# Mutating a minibinder against a probable inosine/xanthosine triphosphatase

The target is a probable inosine/xanthosine triphosphatase from Thermoprotei.

Target sequence: MLVCTGTKNPSKIAGIKDAFLEFYDEVRILGVEPPSDLPPQPFGIEEIISGAKKRAFSAISTSDECEFGVGVEAGLFEVHGTFYDVQIAYVVNRKGEGWFGFSPSFAIPKLFSDGILSGKYRELEEVADSHFKTKEVGEKGGVIKVLSKGKVSREDLTYYAVISALIPFQNKELYL

Starting binder sequence: SVTEEVTVEPYRGRSGGDDDPDYDNVLVVIIRITTDDDGNVTIEITFRRAKVPRGEWPFRLRR

All structures and binding effects described here are computed predictions, so experiments could tell a different story.

## p.Asn25Thr

Replacing Asn25, in the binder's second strand, with threonine has a negative predicted effect. The asparagine has no lasting contact with the target, yet the mutant cannot be placed reliably. The contacts do not explain this, and the starting design remains the current lead.

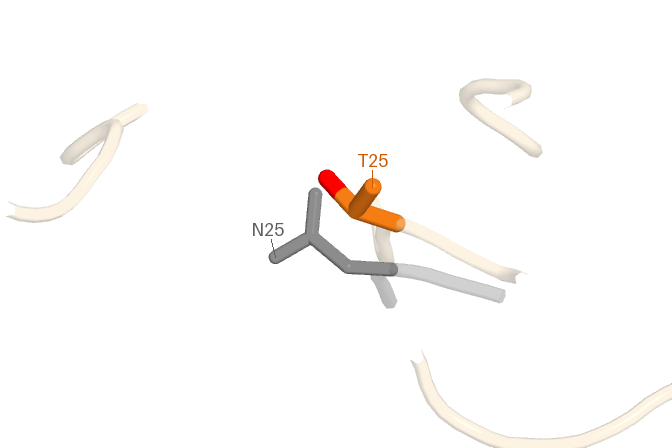
The p.Asn25Thr site, with the old side chain gray and the new one orange; target residues, blue in other close-ups, are too distant to appear. Here and below, any dashes link polar atoms that lie close in one sampled model; only those that persist from model to model count as bonds in the text.

## p.Arg48Asn

With asparagine in place of Arg48, on the binder's third strand, the predicted effect is strongly negative. The arginine lies against the target's Glu26 and forms a salt bridge with it. Asparagine is shorter and neutral, which may be why no dependable binding mode emerges.

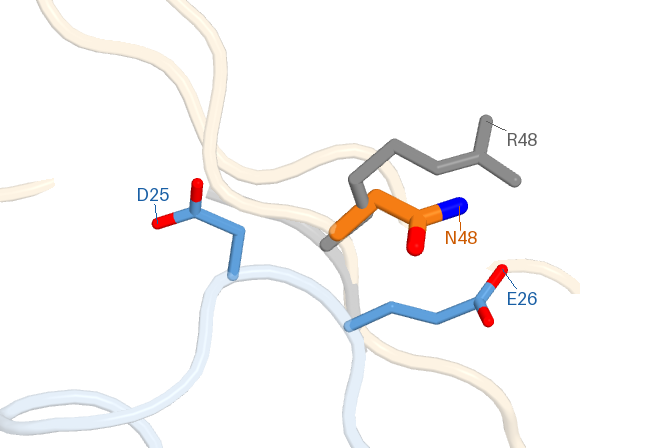
The p.Arg48Asn mutation beside target residues Asp25 and Glu26.

## p.Tyr11Arg/p.Glu44Ala/p.Arg49Ile

Changing the binder's loop residue Tyr11 together with Glu44 and Arg49 of the third strand has a strongly negative predicted effect. In the current lead, Tyr11 hydrogen-bonds to target Asp18, Glu44 pairs with target Arg28, and Arg49 hydrogen-bonds to the target backbone at Leu21 and Asp25. The mutant has no convincing docked position, and the blame cannot be divided among its mutations.

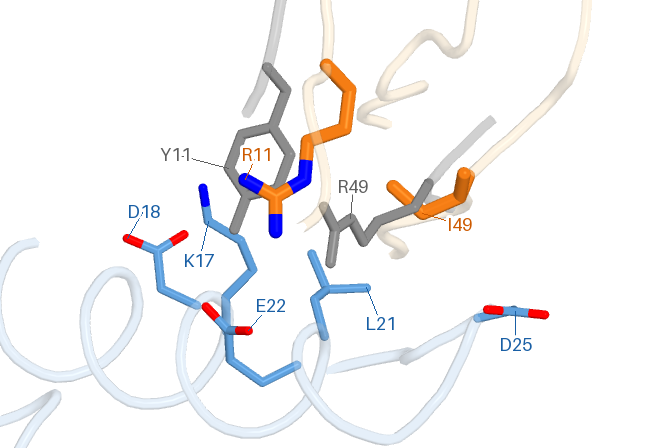
The p.Arg49Ile and p.Tyr11Arg mutations with target Lys17, Asp18, Leu21, Glu22 and Asp25.

## p.Thr46Tyr

The predicted effect of tyrosine at binder position 46 is negative. The original threonine, on the third strand, rests against the target's Glu26. A bulky ring may fit poorly here, although the mutant's placement is too uncertain to show a clash.

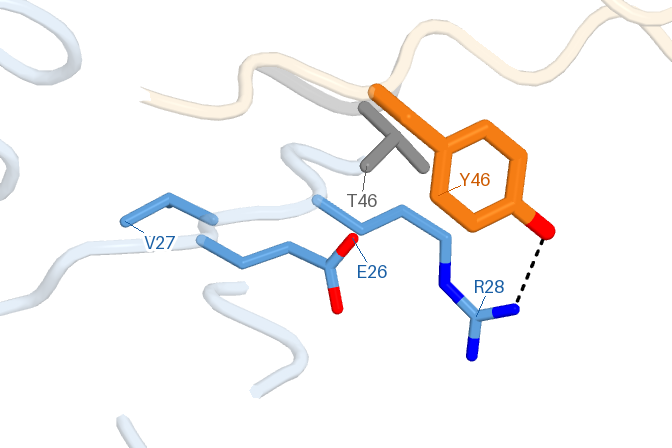
The p.Thr46Tyr mutation with target Glu26, Val27 and Arg28.

## p.Arg14Glu

Reversing the charge of the binder's Arg14 gives a large negative predicted effect. This loop arginine forms salt bridges with the target's Asp18, Glu155 and Asp156 and leans on its Tyr159. That acidic cluster would probably repel a glutamate, and the mutant finds no reliable fit.

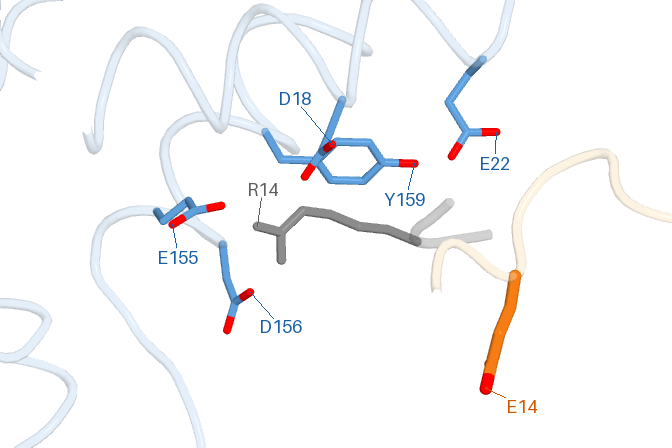
The p.Arg14Glu mutant laid onto the earlier design's pose, with target Asp18, Glu22, Glu155, Asp156 and Tyr159.

## p.Ile31Val

Trimming Ile31, in the binder's second strand, to valine has a positive predicted effect, and this mutant becomes the current lead. Neither residue keeps in contact with the target, so the interface offers no direct explanation. Valine retains the beta branching that suits a strand, and its smaller size may sit better within the binder's fold.

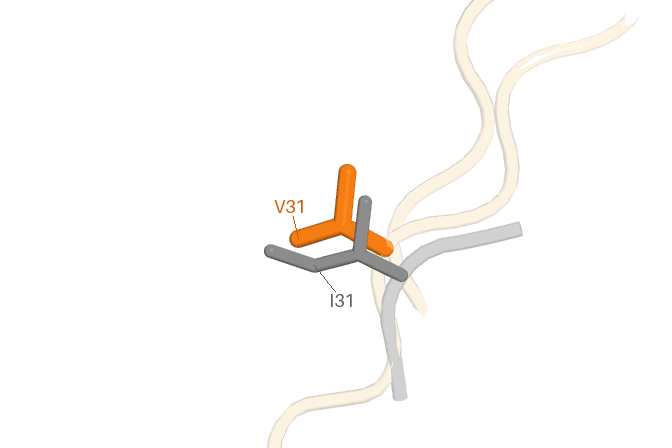
The p.Ile31Val site, with no target residue near enough to draw.

## p.Phe47Trp

Enlarging the binder's Phe47 to tryptophan is negative in its predicted effect. From the third strand, phenylalanine nestles against target Lys17, Val27 and Ile29. Tryptophan keeps the backbone hydrogen bond to Val27 but trades side-chain contact with it for target Leu21, which binder Leu27 now also meets. Meanwhile, binder Tyr11 loses target Asp18 and Leu21, and binder Glu44 no longer rests on target Arg28. The larger ring seems to unsettle its neighbours.

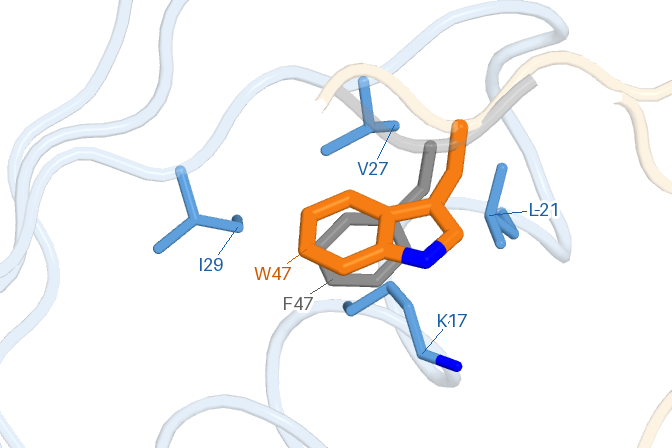
The p.Phe47Trp mutation among target Lys17, Leu21, Val27 and Ile29.

## p.Leu27Ile/p.Ile45Phe/p.Phe47Met

These hydrophobic swaps at binder positions 27, 45 and 47 have a strongly negative predicted effect. In the current lead, Leu27 of the second strand only grazes target Lys17 and Leu21, while Ile45 and Phe47 pair backbone to backbone with target Ile29 and Val27. No credible complex is predicted for the mutant, suggesting that shape matters as well as hydrophobicity, though no single mutation can be blamed.

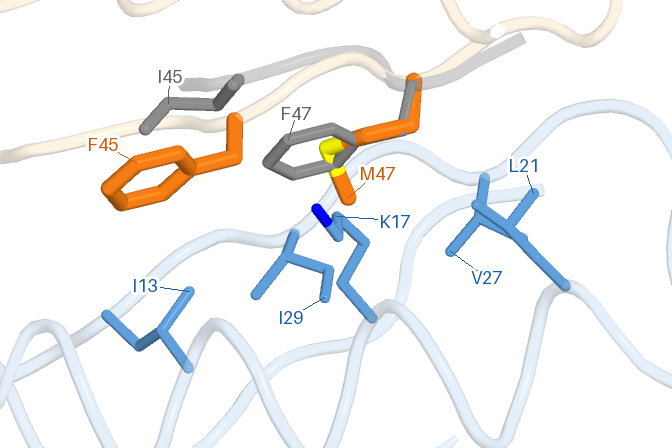
The p.Phe47Met and p.Ile45Phe mutations with target Ile13, Lys17, Leu21, Val27 and Ile29.

## p.Ile45Leu

Leucine in place of the binder's Ile45 has an essentially neutral predicted effect and is not carried forward. The backbone hydrogen bond to target Ile29 survives, although binder Glu44 slips off target Arg28. Since position 45 engages the target through its main chain, a similarly sized side chain can plausibly stand in.

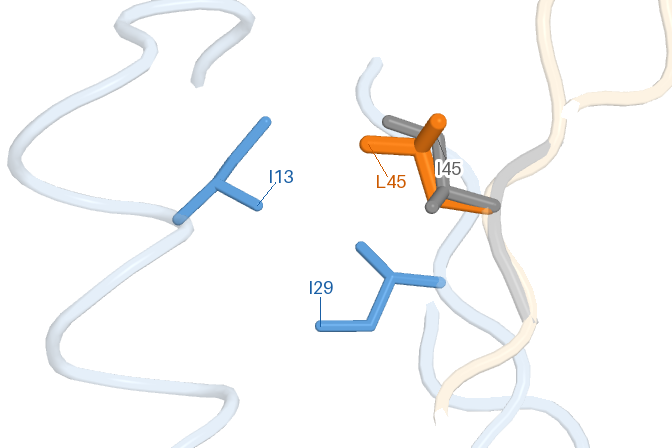
The p.Ile45Leu mutation near target Ile13 and Ile29.

## p.Ser15Glu

For glutamate at the binder's loop residue Ser15, the predicted effect is negative. Serine holds target Glu22 through both backbone and side-chain hydrogen bonds. Glutamate keeps only the backbone bond and brings its own negative charge up against Glu22. Next door, binder Arg14 loses its packing with target Asp18 and its salt bridge to target Glu155, so the disturbance appears to spread along the loop.

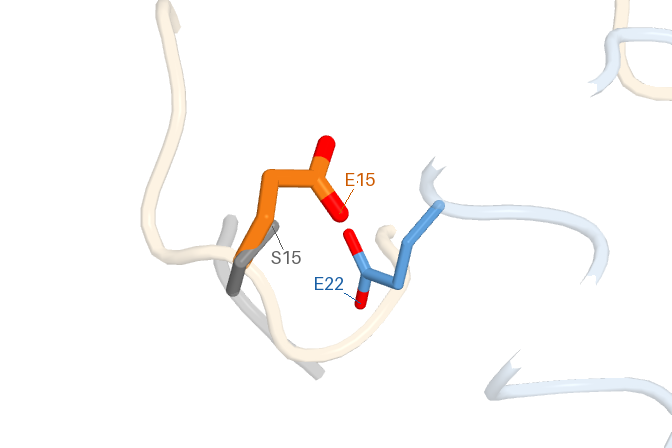
The p.Ser15Glu mutation beside target Glu22.

## p.Arg14Ile/p.Glu44Arg/p.Arg49Val

Mutating the binder's Arg14, Glu44 and Arg49 together has a large negative predicted effect. The target's acidic cluster loses its arginine partner, position 44 brings a positive charge near target Arg28, and Val49 has no side-chain donor for the backbone of target Leu21. Any of these could account for the mutant's uncertain placement.

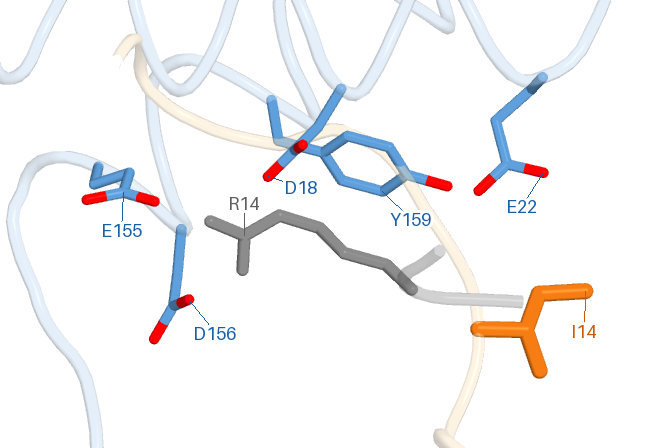
The p.Arg14Ile mutation, overlaid on the earlier design's pose, with target Asp18, Glu22, Glu155, Asp156 and Tyr159.

## p.Ser15Val/p.Phe47Met/p.Arg48Lys

The predicted effect of these mutations at binder positions 15, 47 and 48 is strongly negative. Valine lacks the hydroxyl that bonds to target Glu22, methionine removes the ring lying on target Lys17, Val27 and Ile29, and lysine offers target Glu26 the same charge in a different geometry. No trustworthy complex results, and the combination cannot tell us whether lysine alone would serve.

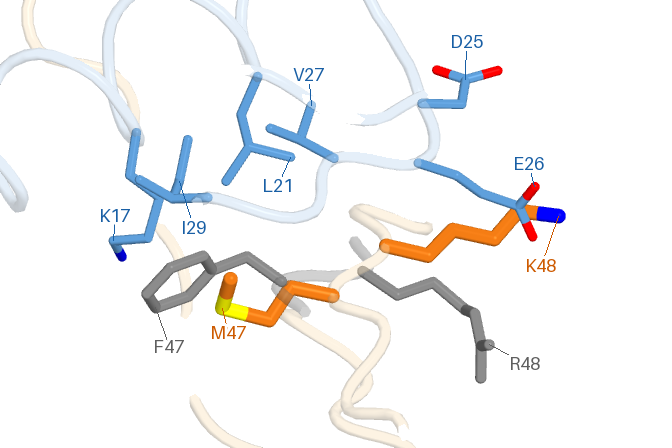
The p.Phe47Met and p.Arg48Lys mutations with target Lys17, Leu21, Asp25, Glu26, Val27 and Ile29.

## p.Arg14Leu

Leucine in place of the binder's Arg14 produces a strongly negative predicted effect. It cannot form arginine's salt bridges to target Asp18, Glu155 and Asp156, and the binding mode becomes undefined. A neutral residue and an acidic one both fare badly, so the positive charge itself probably matters.

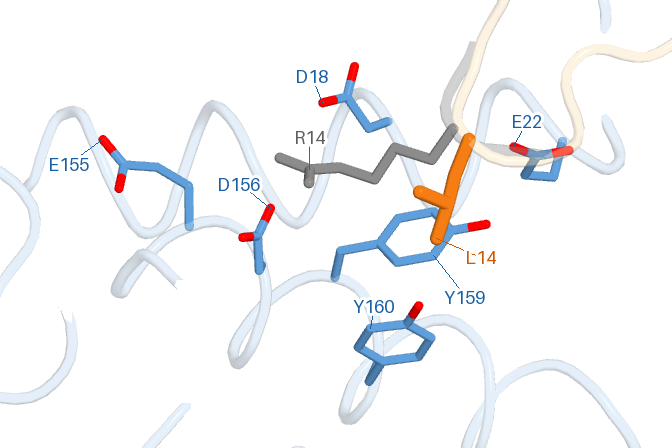
The p.Arg14Leu mutation with target Asp18, Glu22, Glu155, Asp156, Tyr159 and Tyr160.

## p.Arg48Phe

When the binder's Arg48 becomes phenylalanine, the predicted effect is negative. The ring still lies against target Glu26, but the salt bridge is gone, and binder Phe47 loses its side-chain contact with target Val27. Unlike the earlier asparagine mutant, this one keeps a defined position, hinting that bulk does part of arginine's job and charge the rest.

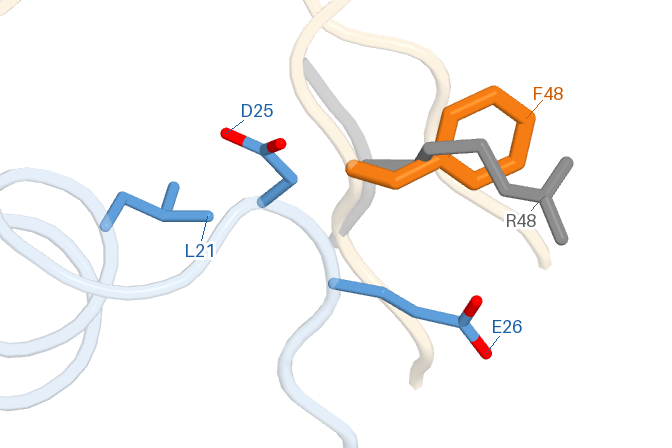
The p.Arg48Phe mutation with target Leu21, Asp25 and Glu26.

## p.Ile43Leu

Exchanging Ile43, on the binder's third strand, for leucine has a negative predicted effect. Isoleucine just brushes target Ile29, Leu30 and Gly31, and leucine brushes only Leu30. Such faint contacts explain little, but losing beta branching might make the strand less stable.

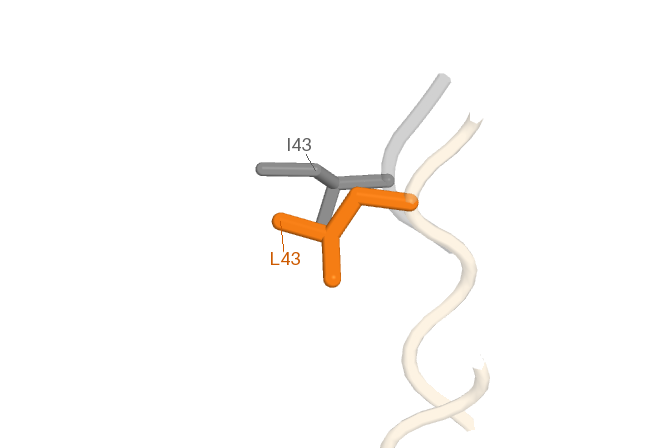
The p.Ile43Leu site, with no target residue within drawing distance.

## p.Gly13Leu

Putting leucine at the binder's Gly13 has a strongly positive predicted effect, and it joins p.Ile31Val in the current lead. The loop glycine hardly reaches target Glu22, whereas leucine settles against both Leu21 and Glu22 on the target helix. Binder Arg49 also gains a salt bridge to target Asp25. The leucine probably covers exposed nonpolar surface, and replacing glycine may stiffen the loop too.

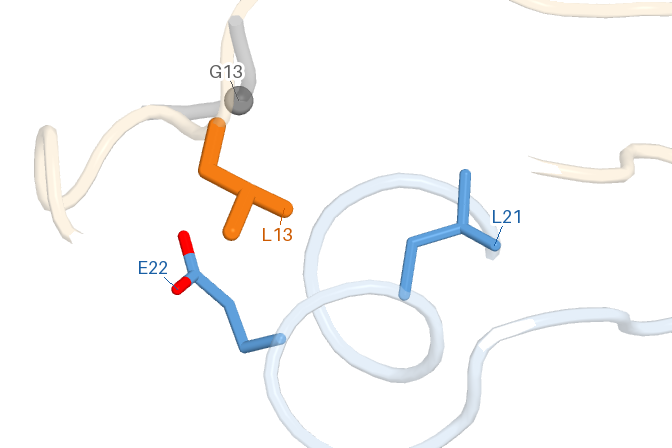
The p.Gly13Leu mutation with target Leu21 and Glu22.

## p.Tyr11His/p.Arg48Met/p.Arg49His

Histidines at binder positions 11 and 49, with methionine at 48, give a large negative predicted effect. His11 loses tyrosine's hydrogen bond to target Asp18 and its contact with target Leu21. Met48 only skims target Asp25 and Glu26, with no salt bridge. His49 keeps the backbone bond to target Asp25 but gives up the salt bridge and the hold on Leu21. Binder Phe47 also lifts its ring from target Val27. These losses may add up, but their shares are unknown.

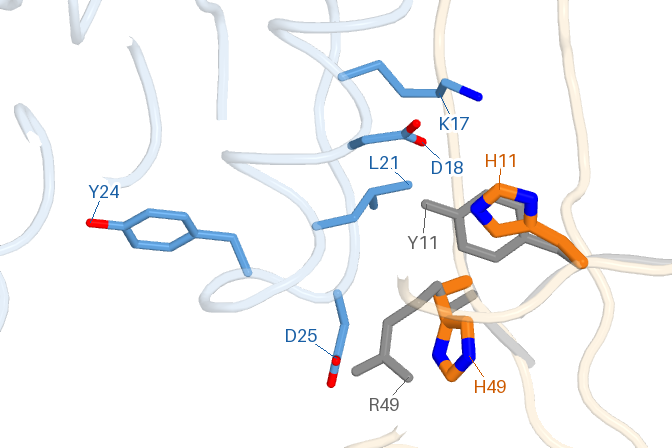
The p.Arg49His and p.Tyr11His mutations with target Lys17, Asp18, Leu21, Tyr24 and Asp25.

## p.Phe47Leu

The predicted effect of shrinking the binder's Phe47 to leucine is strongly negative. Leucine retains the backbone bond to target Val27, but its side chain meets only target Lys17, and the backbone bond between binder Ile45 and target Ile29 disappears. New contacts from binder Glu44 and Thr46 to target Arg28 do not compensate. With tryptophan also unfavorable, phenylalanine looks well matched to this patch.

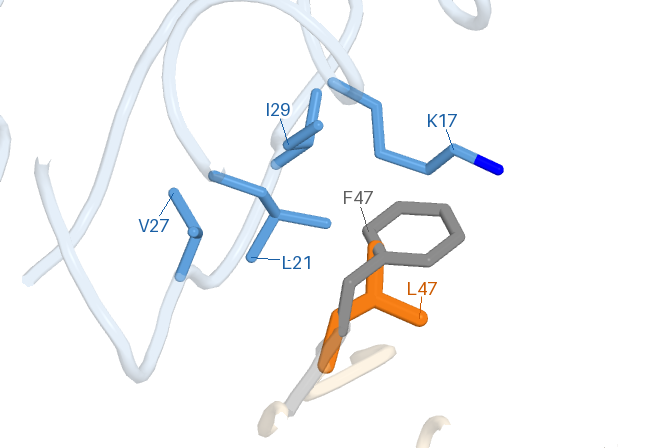
The p.Phe47Leu mutation among target Lys17, Leu21, Val27 and Ile29.

## p.Gly17Glu/p.Ile43Thr/p.Ala50Glu

Glutamates at binder positions 17 and 50, with threonine at 43, have a positive predicted effect, and all three enter the current lead. Positions 17, in the loop, and 50, in the third strand, have no persistent target contact before or after. Thr43, beta-branched like isoleucine, only grazes target Ile29, Leu30 and Gly31. Elsewhere, binder Tyr11 gains packing against target Asp18, and binder Glu44 forms a salt bridge with target Arg28. The benefit seems indirect and cannot be assigned to one mutation.

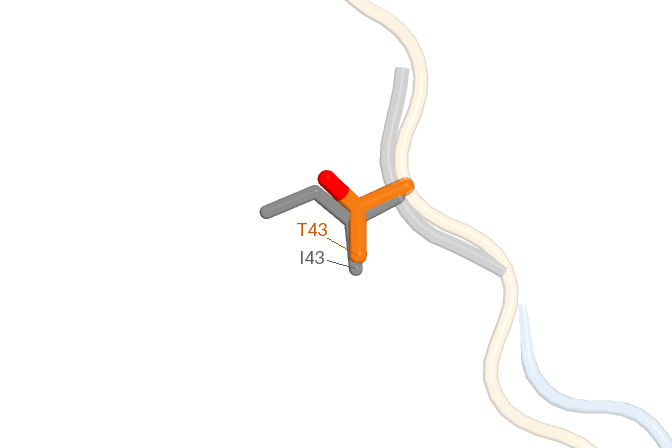
The p.Ile43Thr site, with no target residue close enough to show.

## The resulting design

The best design overall carries p.Gly13Leu/p.Gly17Glu/p.Ile31Val/p.Ile43Thr/p.Ala50Glu. Relative to the start, the predicted effect is strongly positive, and the interface is modelled with confidence.

Final binder sequence: SVTEEVTVEPYRLRSGEDDDPDYDNVLVVIVRITTDDDGNVTTEITFRREKVPRGEWPFRLRR

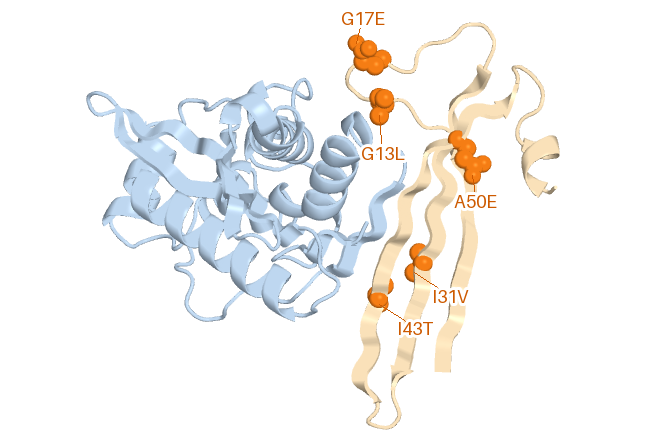
The whole final complex, with the target pale blue, the binder pale orange and the side chains that differ from the start as orange spheres.

## What this target wants from a binder

The predictions favor a binder strand whose positions 45, 47 and 49 pair with the target backbone at Ile29, Val27 and Asp25. Phenylalanine is preferred at 47, while 45 accepts isoleucine or leucine. Around them, complementary charges line up, with binder Glu44, Arg48 and Arg49 facing target Arg28, Glu26 and Asp25.

In the binder's loop, the predictions favor arginine at 14 for the target's acidic cluster, leucine at 13 to cover target Leu21 and Glu22, serine at 15 to hydrogen-bond to Glu22, and tyrosine at 11 for target Asp18. The case for binder Tyr11, Glu44 and Arg49 is less direct, since they change only in combinations.

The models argue against removing the positive charge at binder position 14 or 48, placing an acid at 15, resizing Phe47, or putting a bulky ring at 46. Positions with little or no target contact also deserve care: valine is favored at 31, whereas threonine at 25 and leucine at 43 are disfavored.